# Designing a minibinder against a Tox-ART-HYD1 domain-containing protein

The target is a Tox-ART-HYD1 domain-containing protein from Caenogastropoda.

Target sequence: MWNSFAFSYVDFYHYTSERAIDAIIESGYINESQSGGPDAFYGTGVYGTSLPPSSGKRQIANNNWKEGWRRREKAGRVDYVIKLRIPSSRVKEVRTSNHQLYLHQGRIRLDDYPWEVLEV

Starting binder: MSEAERAKEERERRYRQAGASQRRPLERELQEFLEELEASGPGDPEARAAARREYESELREMLERLRRFQQRKLRQIQEEAEEEER

All structures here are modelled, so every effect on binding is a prediction, not a measurement.

## Design 1

Helix 1 of the binder receives P to L at position 25 and E to L at position 29. P25 lies against target Y113 and P114, while E29 touches target F5 and Y9 and forms a salt bridge with target R85.

Computed binding goes up, and this becomes the working design. L25 keeps the same partners, and L29 settles against target W2 and P114. Leucine suits a helix better than proline does, and the nonpolar packing may outweigh the lost salt bridge.

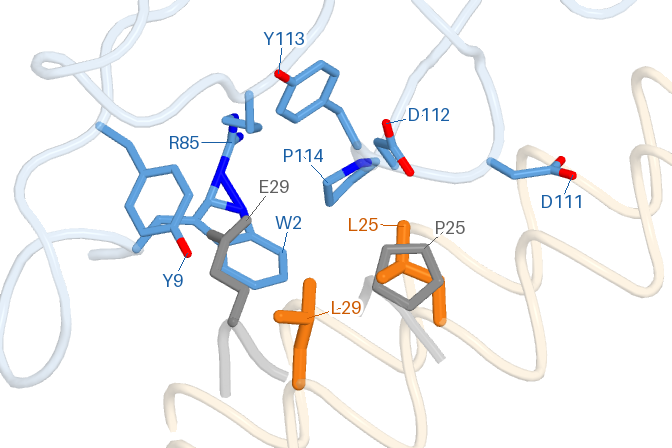
Binder P to L at 25 and E to L at 29 (old side chains gray, new orange), with target W2, R85, Y113 and P114 in blue. Dashes in these pictures mark polar contacts in a single prediction; some don't hold up in repeat predictions, and the text doesn't count them.

## Design 2

Helix 2 takes A to E at position 51 and E to D at position 54. A51 grazes target F5, and E54 rests on target M1.

Predicted binding is reduced, so neither mutation is kept. E51 only brushes target N3, and D54 has no stable partner. Aspartate may be too short to reach the target's N-terminus, and it is also a poorer helix former.

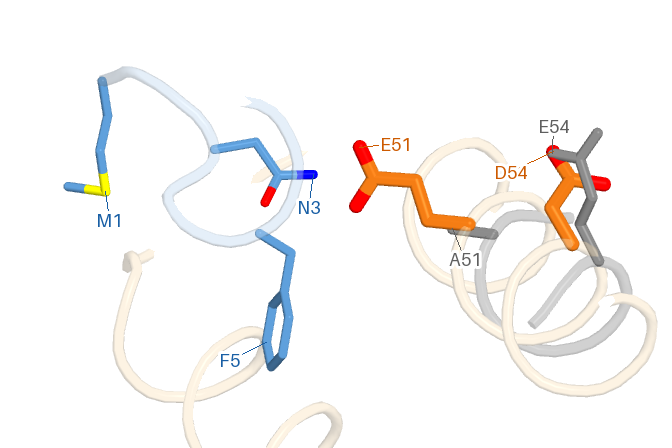
A to E at 51 and E to D at 54, near target M1, N3 and F5.

## Design 3

The mutations are A to V at position 18, Y to H at 55 and Q to L at 76. A18, in helix 1, lightly touches target I25 and W115. In helix 2, Y55 packs against target W2 and Q76 skims target E18.

The modelled interface deteriorates sharply. V18 meets target W115, H55 moves to target F5, and L76 has no lasting contact. Binder R11 also loses its salt bridge to target E26, perhaps because the branched valine nudges helix 1.

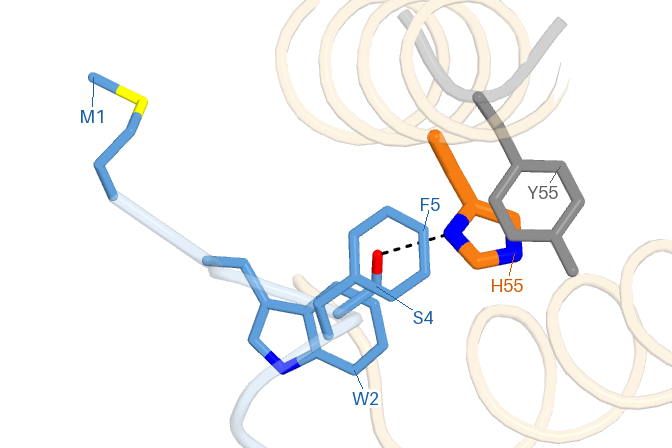
Y to H at 55, with target M1, W2 and F5.

## Design 4

This design combines R to Y at position 11, Y to F at 15, E to I at 54 and M to R at 62. R11 pairs with target E26, and Y15 hydrogen-bonds to target D22 while covering target I25 and E26. E54 and M62 touch target M1 and W2, respectively.

Computed binding drops steeply, and no reliable pose emerges. Losing both the positive charge and the hydroxyl that face the target's acidic helix is a plausible cause.

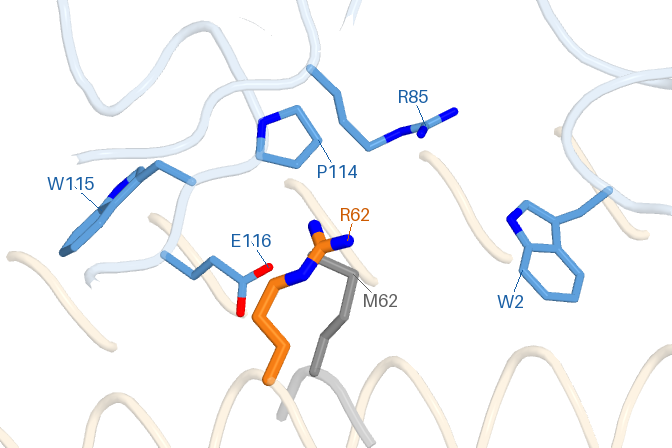
M to R at 62, amid target W2, R85, P114 and E116.

## Design 5

Y to E at position 15 accompanies K to R at position 73. Y15 sits by target D22, I25 and E26, and K73, in helix 2, forms salt bridges with target E18 and D22.

Predicted binding is greatly reduced, leaving the binder's placement uncertain. Glutamate at 15 would probably be repelled by the target's acids. Arginine preserves the charge at 73, though its different shape could also matter.

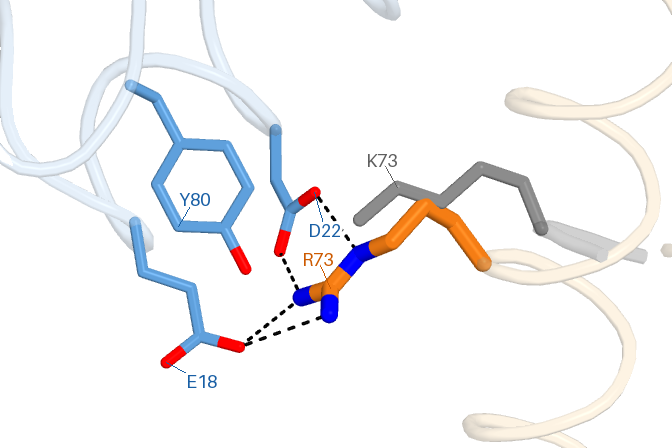
K to R at 73, beside target E18, D22 and Y80.

## Design 6

The binder takes Y to H at position 15, Q to R at 17, F to Q at 33 and M to V at 62. Y15 hydrogen-bonds to target D22, Q17 has no regular partner, F33 leans on target F5, and M62 on target W2.

The modelled interface improves, making this the working design. In a shifted pose, H15 hydrogen-bonds to target E26 and R17 forms a salt bridge with target D111. Q33 and V62 make only glancing contact. The new pairings with acids may explain the gain, but no mutation is tested alone.

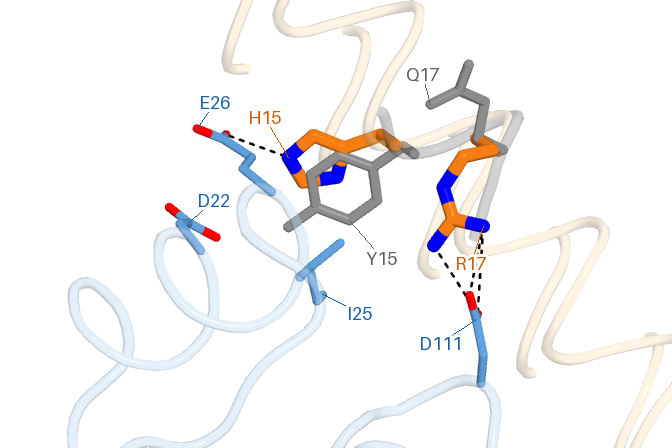
Y to H at 15 and Q to R at 17, facing target D22, I25, E26 and D111.

## Design 7

Helix 1 receives H to K at position 15, A to W at 18 and S to H at 21. H15 and S21 hydrogen-bond to target E26 and D111, respectively, and A18 lies against target W115.

Computed binding goes down heavily, with no dependable pose. Two small side chains become rings, which may hold the helix away from the target.

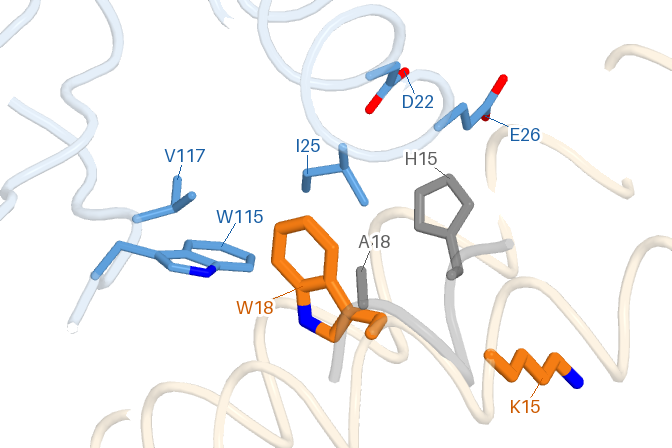
A to W at 18 and H to K at 15, overlaid on the earlier pose near target I25, E26 and W115.

## Design 8

Here the mutations are L to F at position 37, S to V at 40 and V to N at 62. L37 contacts target W2, S40 has no consistent partner, and V62 just reaches target E116.

Predicted binding is essentially unchanged, and the working design stays. The pose shifts, V40 brushes target F5, and neither F37 nor N62 holds a contact. These positions seem to contribute little in this arrangement.

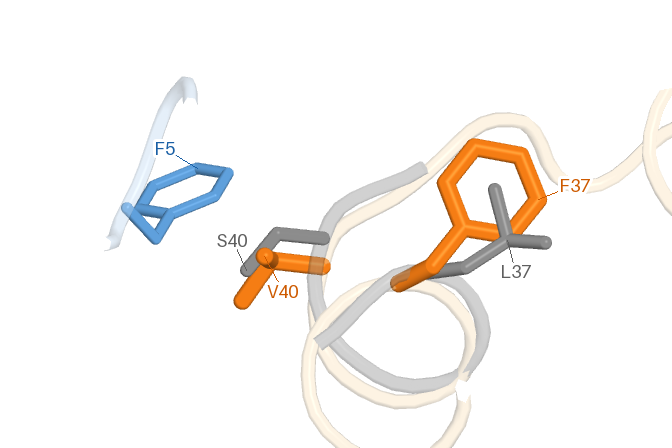
S to V at 40 and L to F at 37 near target F5, with the old binder overlaid on the new pose.

## Design 9

L to M at position 37 comes with S to A at 57 and L to A at 66, both in helix 2. Only L37 has a steady contact, with target W2.

Predicted binding is improved, and all three mutations enter the working design. None of the new side chains holds the target, but binder L29, L30 and Q33 now pack against target M1. The effect appears indirect, perhaps a repacking of the helices that makes room for the target's N-terminus.

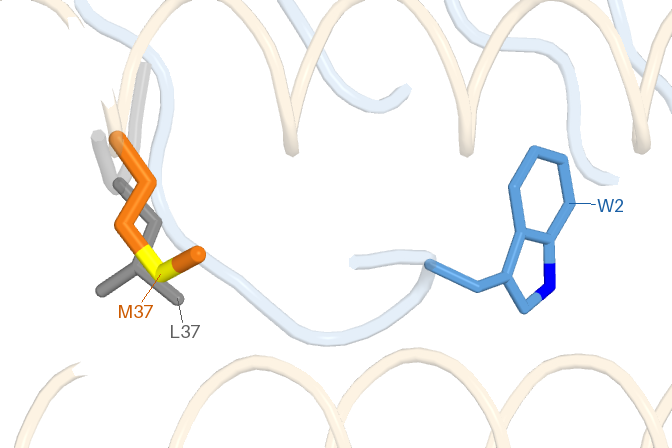
L to M at 37, with target W2.

## Design 10

The next pair is R to N at position 11 and Y to W at 55. R11 forms its salt bridge with target E26, and Y55 touches target M1.

Computed binding goes down. N11, short and neutral, scarcely reaches target E26. W55 contacts target M1 and F5, but binder L29, L30 and Q33 all lose target M1, suggesting that the larger ring displaces it.

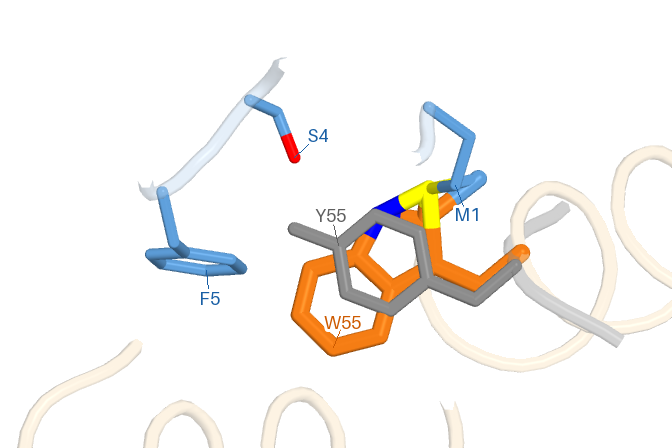
Y to W at 55, by target M1, S4 and F5.

## Design 11

H to Y at position 15 and L to P at 25 restore starting residues, alongside F to Y at 69 in helix 2. H15 hydrogen-bonds to target E26, L25 spans target D111, Y113 and P114, and F69 covers target I25 and V117.

The modelled interface deteriorates markedly. Y15 bonds to target D22 instead and Y69 keeps the same partners, but P25 retains only target P114. Proline's smaller reach and its strain on the helix are likely contributors, consistent with design 1.

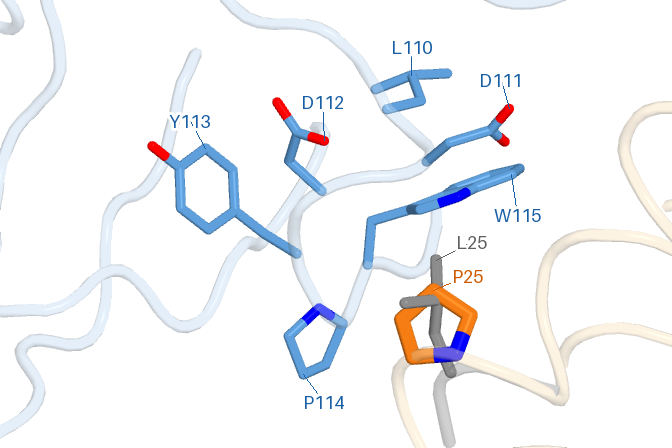
L to P at 25, against target D111, Y113 and P114.

## Design 12

This design carries Q to L at position 22, L to M at 59 and V to S at 62. Q22, in helix 1, packs against target W115 and hydrogen-bonds to its backbone. L59 and V62 touch target M1 and W2, respectively.

Predicted binding is much reduced, and the complex has no trustworthy pose. Leucine's side chain cannot hydrogen-bond, so the target backbone may be left unsatisfied. The polar serine is a less obvious cause, since design 8 tolerates asparagine there, albeit on an earlier binder.

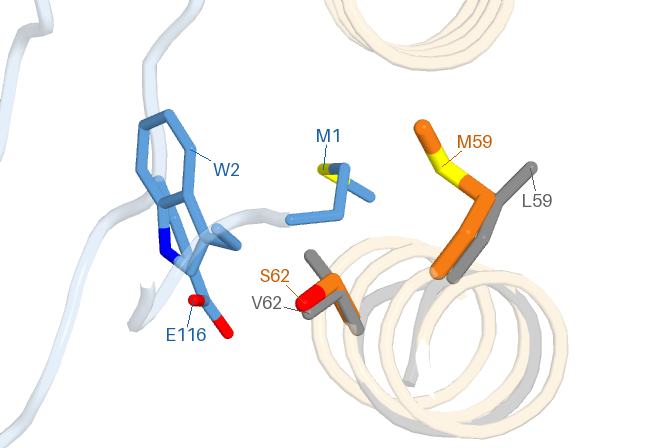
V to S at 62 and L to M at 59, overlaid on the earlier pose near target M1, W2 and E116.

## Design 13

The mutations are R to Y at position 11, A to R at 18, Q to Y at 22 and Q to K at 76. R11 pairs with target E26, A18 grazes target I25 and W115, Q22 bonds to the target W115 backbone, and Q76 to target E18.

Computed binding falls a long way. The new contacts look attractive: R18 and K76 form salt bridges with target D111 and E18, and Y22 keeps the backbone bond. However, target E26 loses its bonds to binder positions 11 and 15, and binder R17 loses target D111. The larger side chains probably disrupt more than they add.

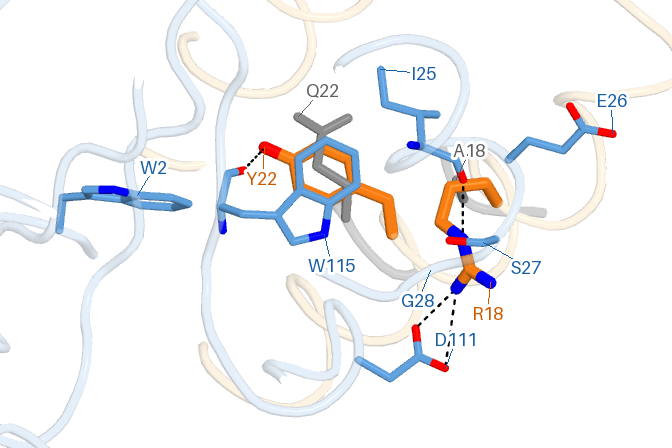
A to R at 18 and Q to Y at 22, among target I25, E26, D111 and W115.

## Design 14

R to L at position 11 joins A to Y at 18 and L to Y at 59. The old residues meet target E26, the target I25 and W115 pair, and target M1, respectively.

The modelled interface deteriorates severely, with no credible pose. Leucine cannot replace the salt bridge, and both tyrosines may crowd their sites. Like valine, tryptophan and arginine, tyrosine at 18 hints that there is little room beyond alanine.

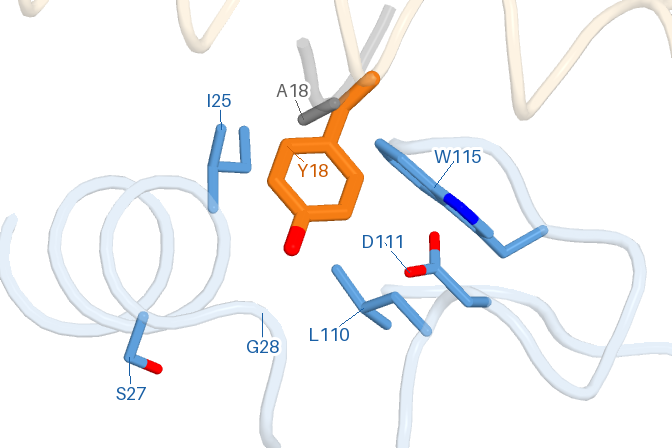
A to Y at 18, near target I25, D111 and W115.

## Design 15

The binder takes R to K at position 11, S to R at 21 and R to H at 65. R11, in helix 1, and R65, in helix 2, form salt bridges with target E26 and E116. S21 hydrogen-bonds to target D111.

Predicted binding is strongly reduced. K11 touches target E26 without a salt bridge, and H65 loses its partner. R21 pairs with target D111, but binder R17 no longer does, and binder L25 leaves target Y113 and P114. Arginine's reach seems useful at 11 and 65 but intrusive at 21.

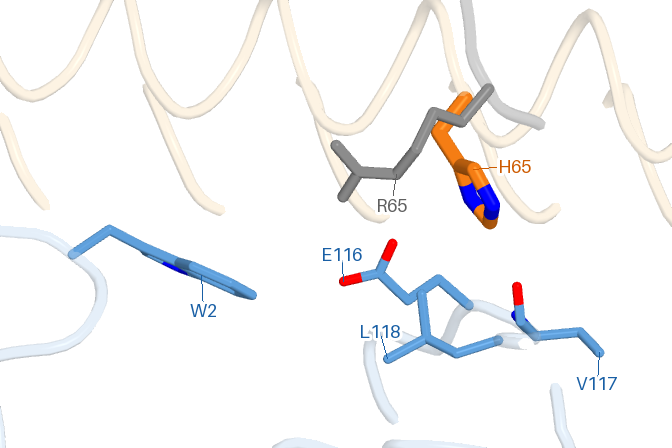
R to H at 65, beside target W2, E116 and V117.

## Design 16

This design has A to V at position 18, L to I at 29, E to D at 58 and K to A at 73. A18 lies near target W115, and L29 nestles among target M1, W2, R85 and P114. E58, in helix 2, hydrogen-bonds to the backbone of target M1, W2 and N3, while K73 pairs with target E18 and D22.

Computed binding goes down drastically, and the pose is unresolved. Aspartate may fall short of the backbone, alanine forfeits the salt bridges, and the β-branched replacements may fit the helix poorly.

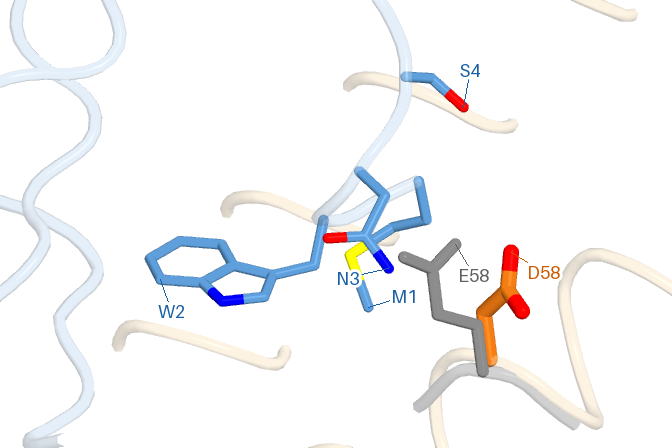
E to D at 58, overlaid on the earlier pose with target M1, W2 and N3.

## Design 17

Q to E at position 33 is combined with E to K at 58 and K to T at 73. Q33 rests on target M1, E58 holds the target's N-terminal backbone, and K73 engages target E18 and D22.

Predicted binding is far weaker, again without a convincing pose. Lysine cannot accept hydrogen bonds from backbone NH groups as glutamate does, and threonine offers no charge to the target's acids. Either loss could be responsible.

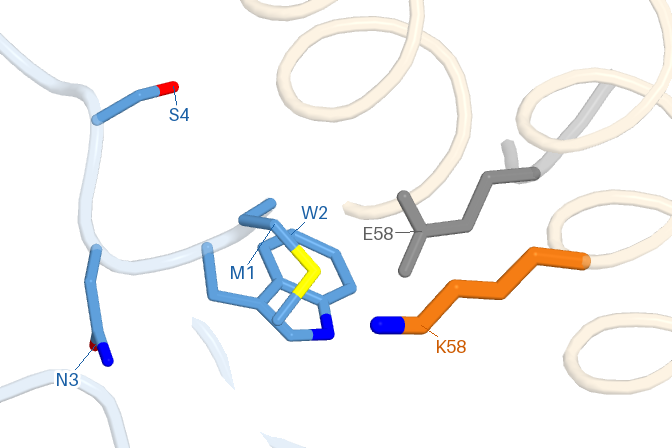
E to K at 58, next to target M1, W2 and N3.

## What the target wants from a binder

The best binder is design 9, which accumulates the mutations of designs 1, 6 and 9. Its predicted binding is far better than that of the start, and its interface is modelled with confidence.

Final binder: MSEAERAKEERERRHRRAGASQRRLLERLLQEQLEEMEASGPGDPEARAAARREYEAELREVLERARRFQQRKLRQIQEEAEEEER

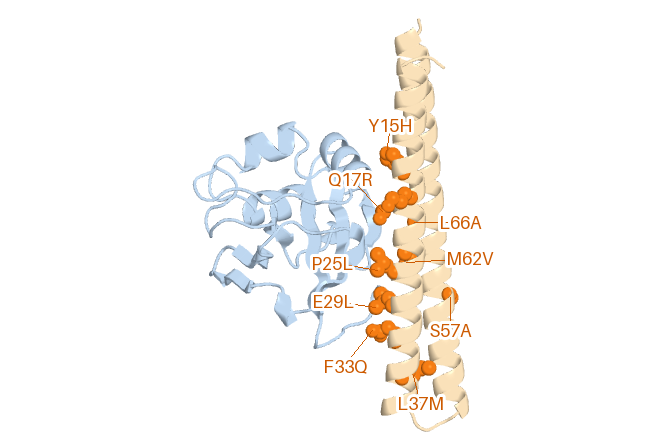
The final complex, with the target pale blue, the binder pale orange and side chains that differ from the start as orange spheres.

Mutations always come in groups here, so preferences at single positions are inferences. The predictions favor positive or hydrogen-bonding side chains opposite the target's acids. Binder R11 and H15 meet target E26, R17 and S21 meet target D111, and K73 meets target E18 and D22. Binder R65 and R72 pair with target E116 and E119.

They also favor nonpolar packing: leucines at binder positions 25 and 29 over target P114, F69 on target I25 and V117, and L30, Y55 and L59 around target M1. Backbone hydrogen bonds complete the interface, from binder Q22 to target W115 and from binder E58 to the target's N-terminus.

The models argue against anything larger than alanine at binder position 18, bulk at 21, acid at 15, proline at 25, and shortening or reversing the charge of E58. Even conservative replacements of R11 or K73 appear only in designs with weaker predicted binding, and a new salt bridge seems of little use when it displaces an existing one.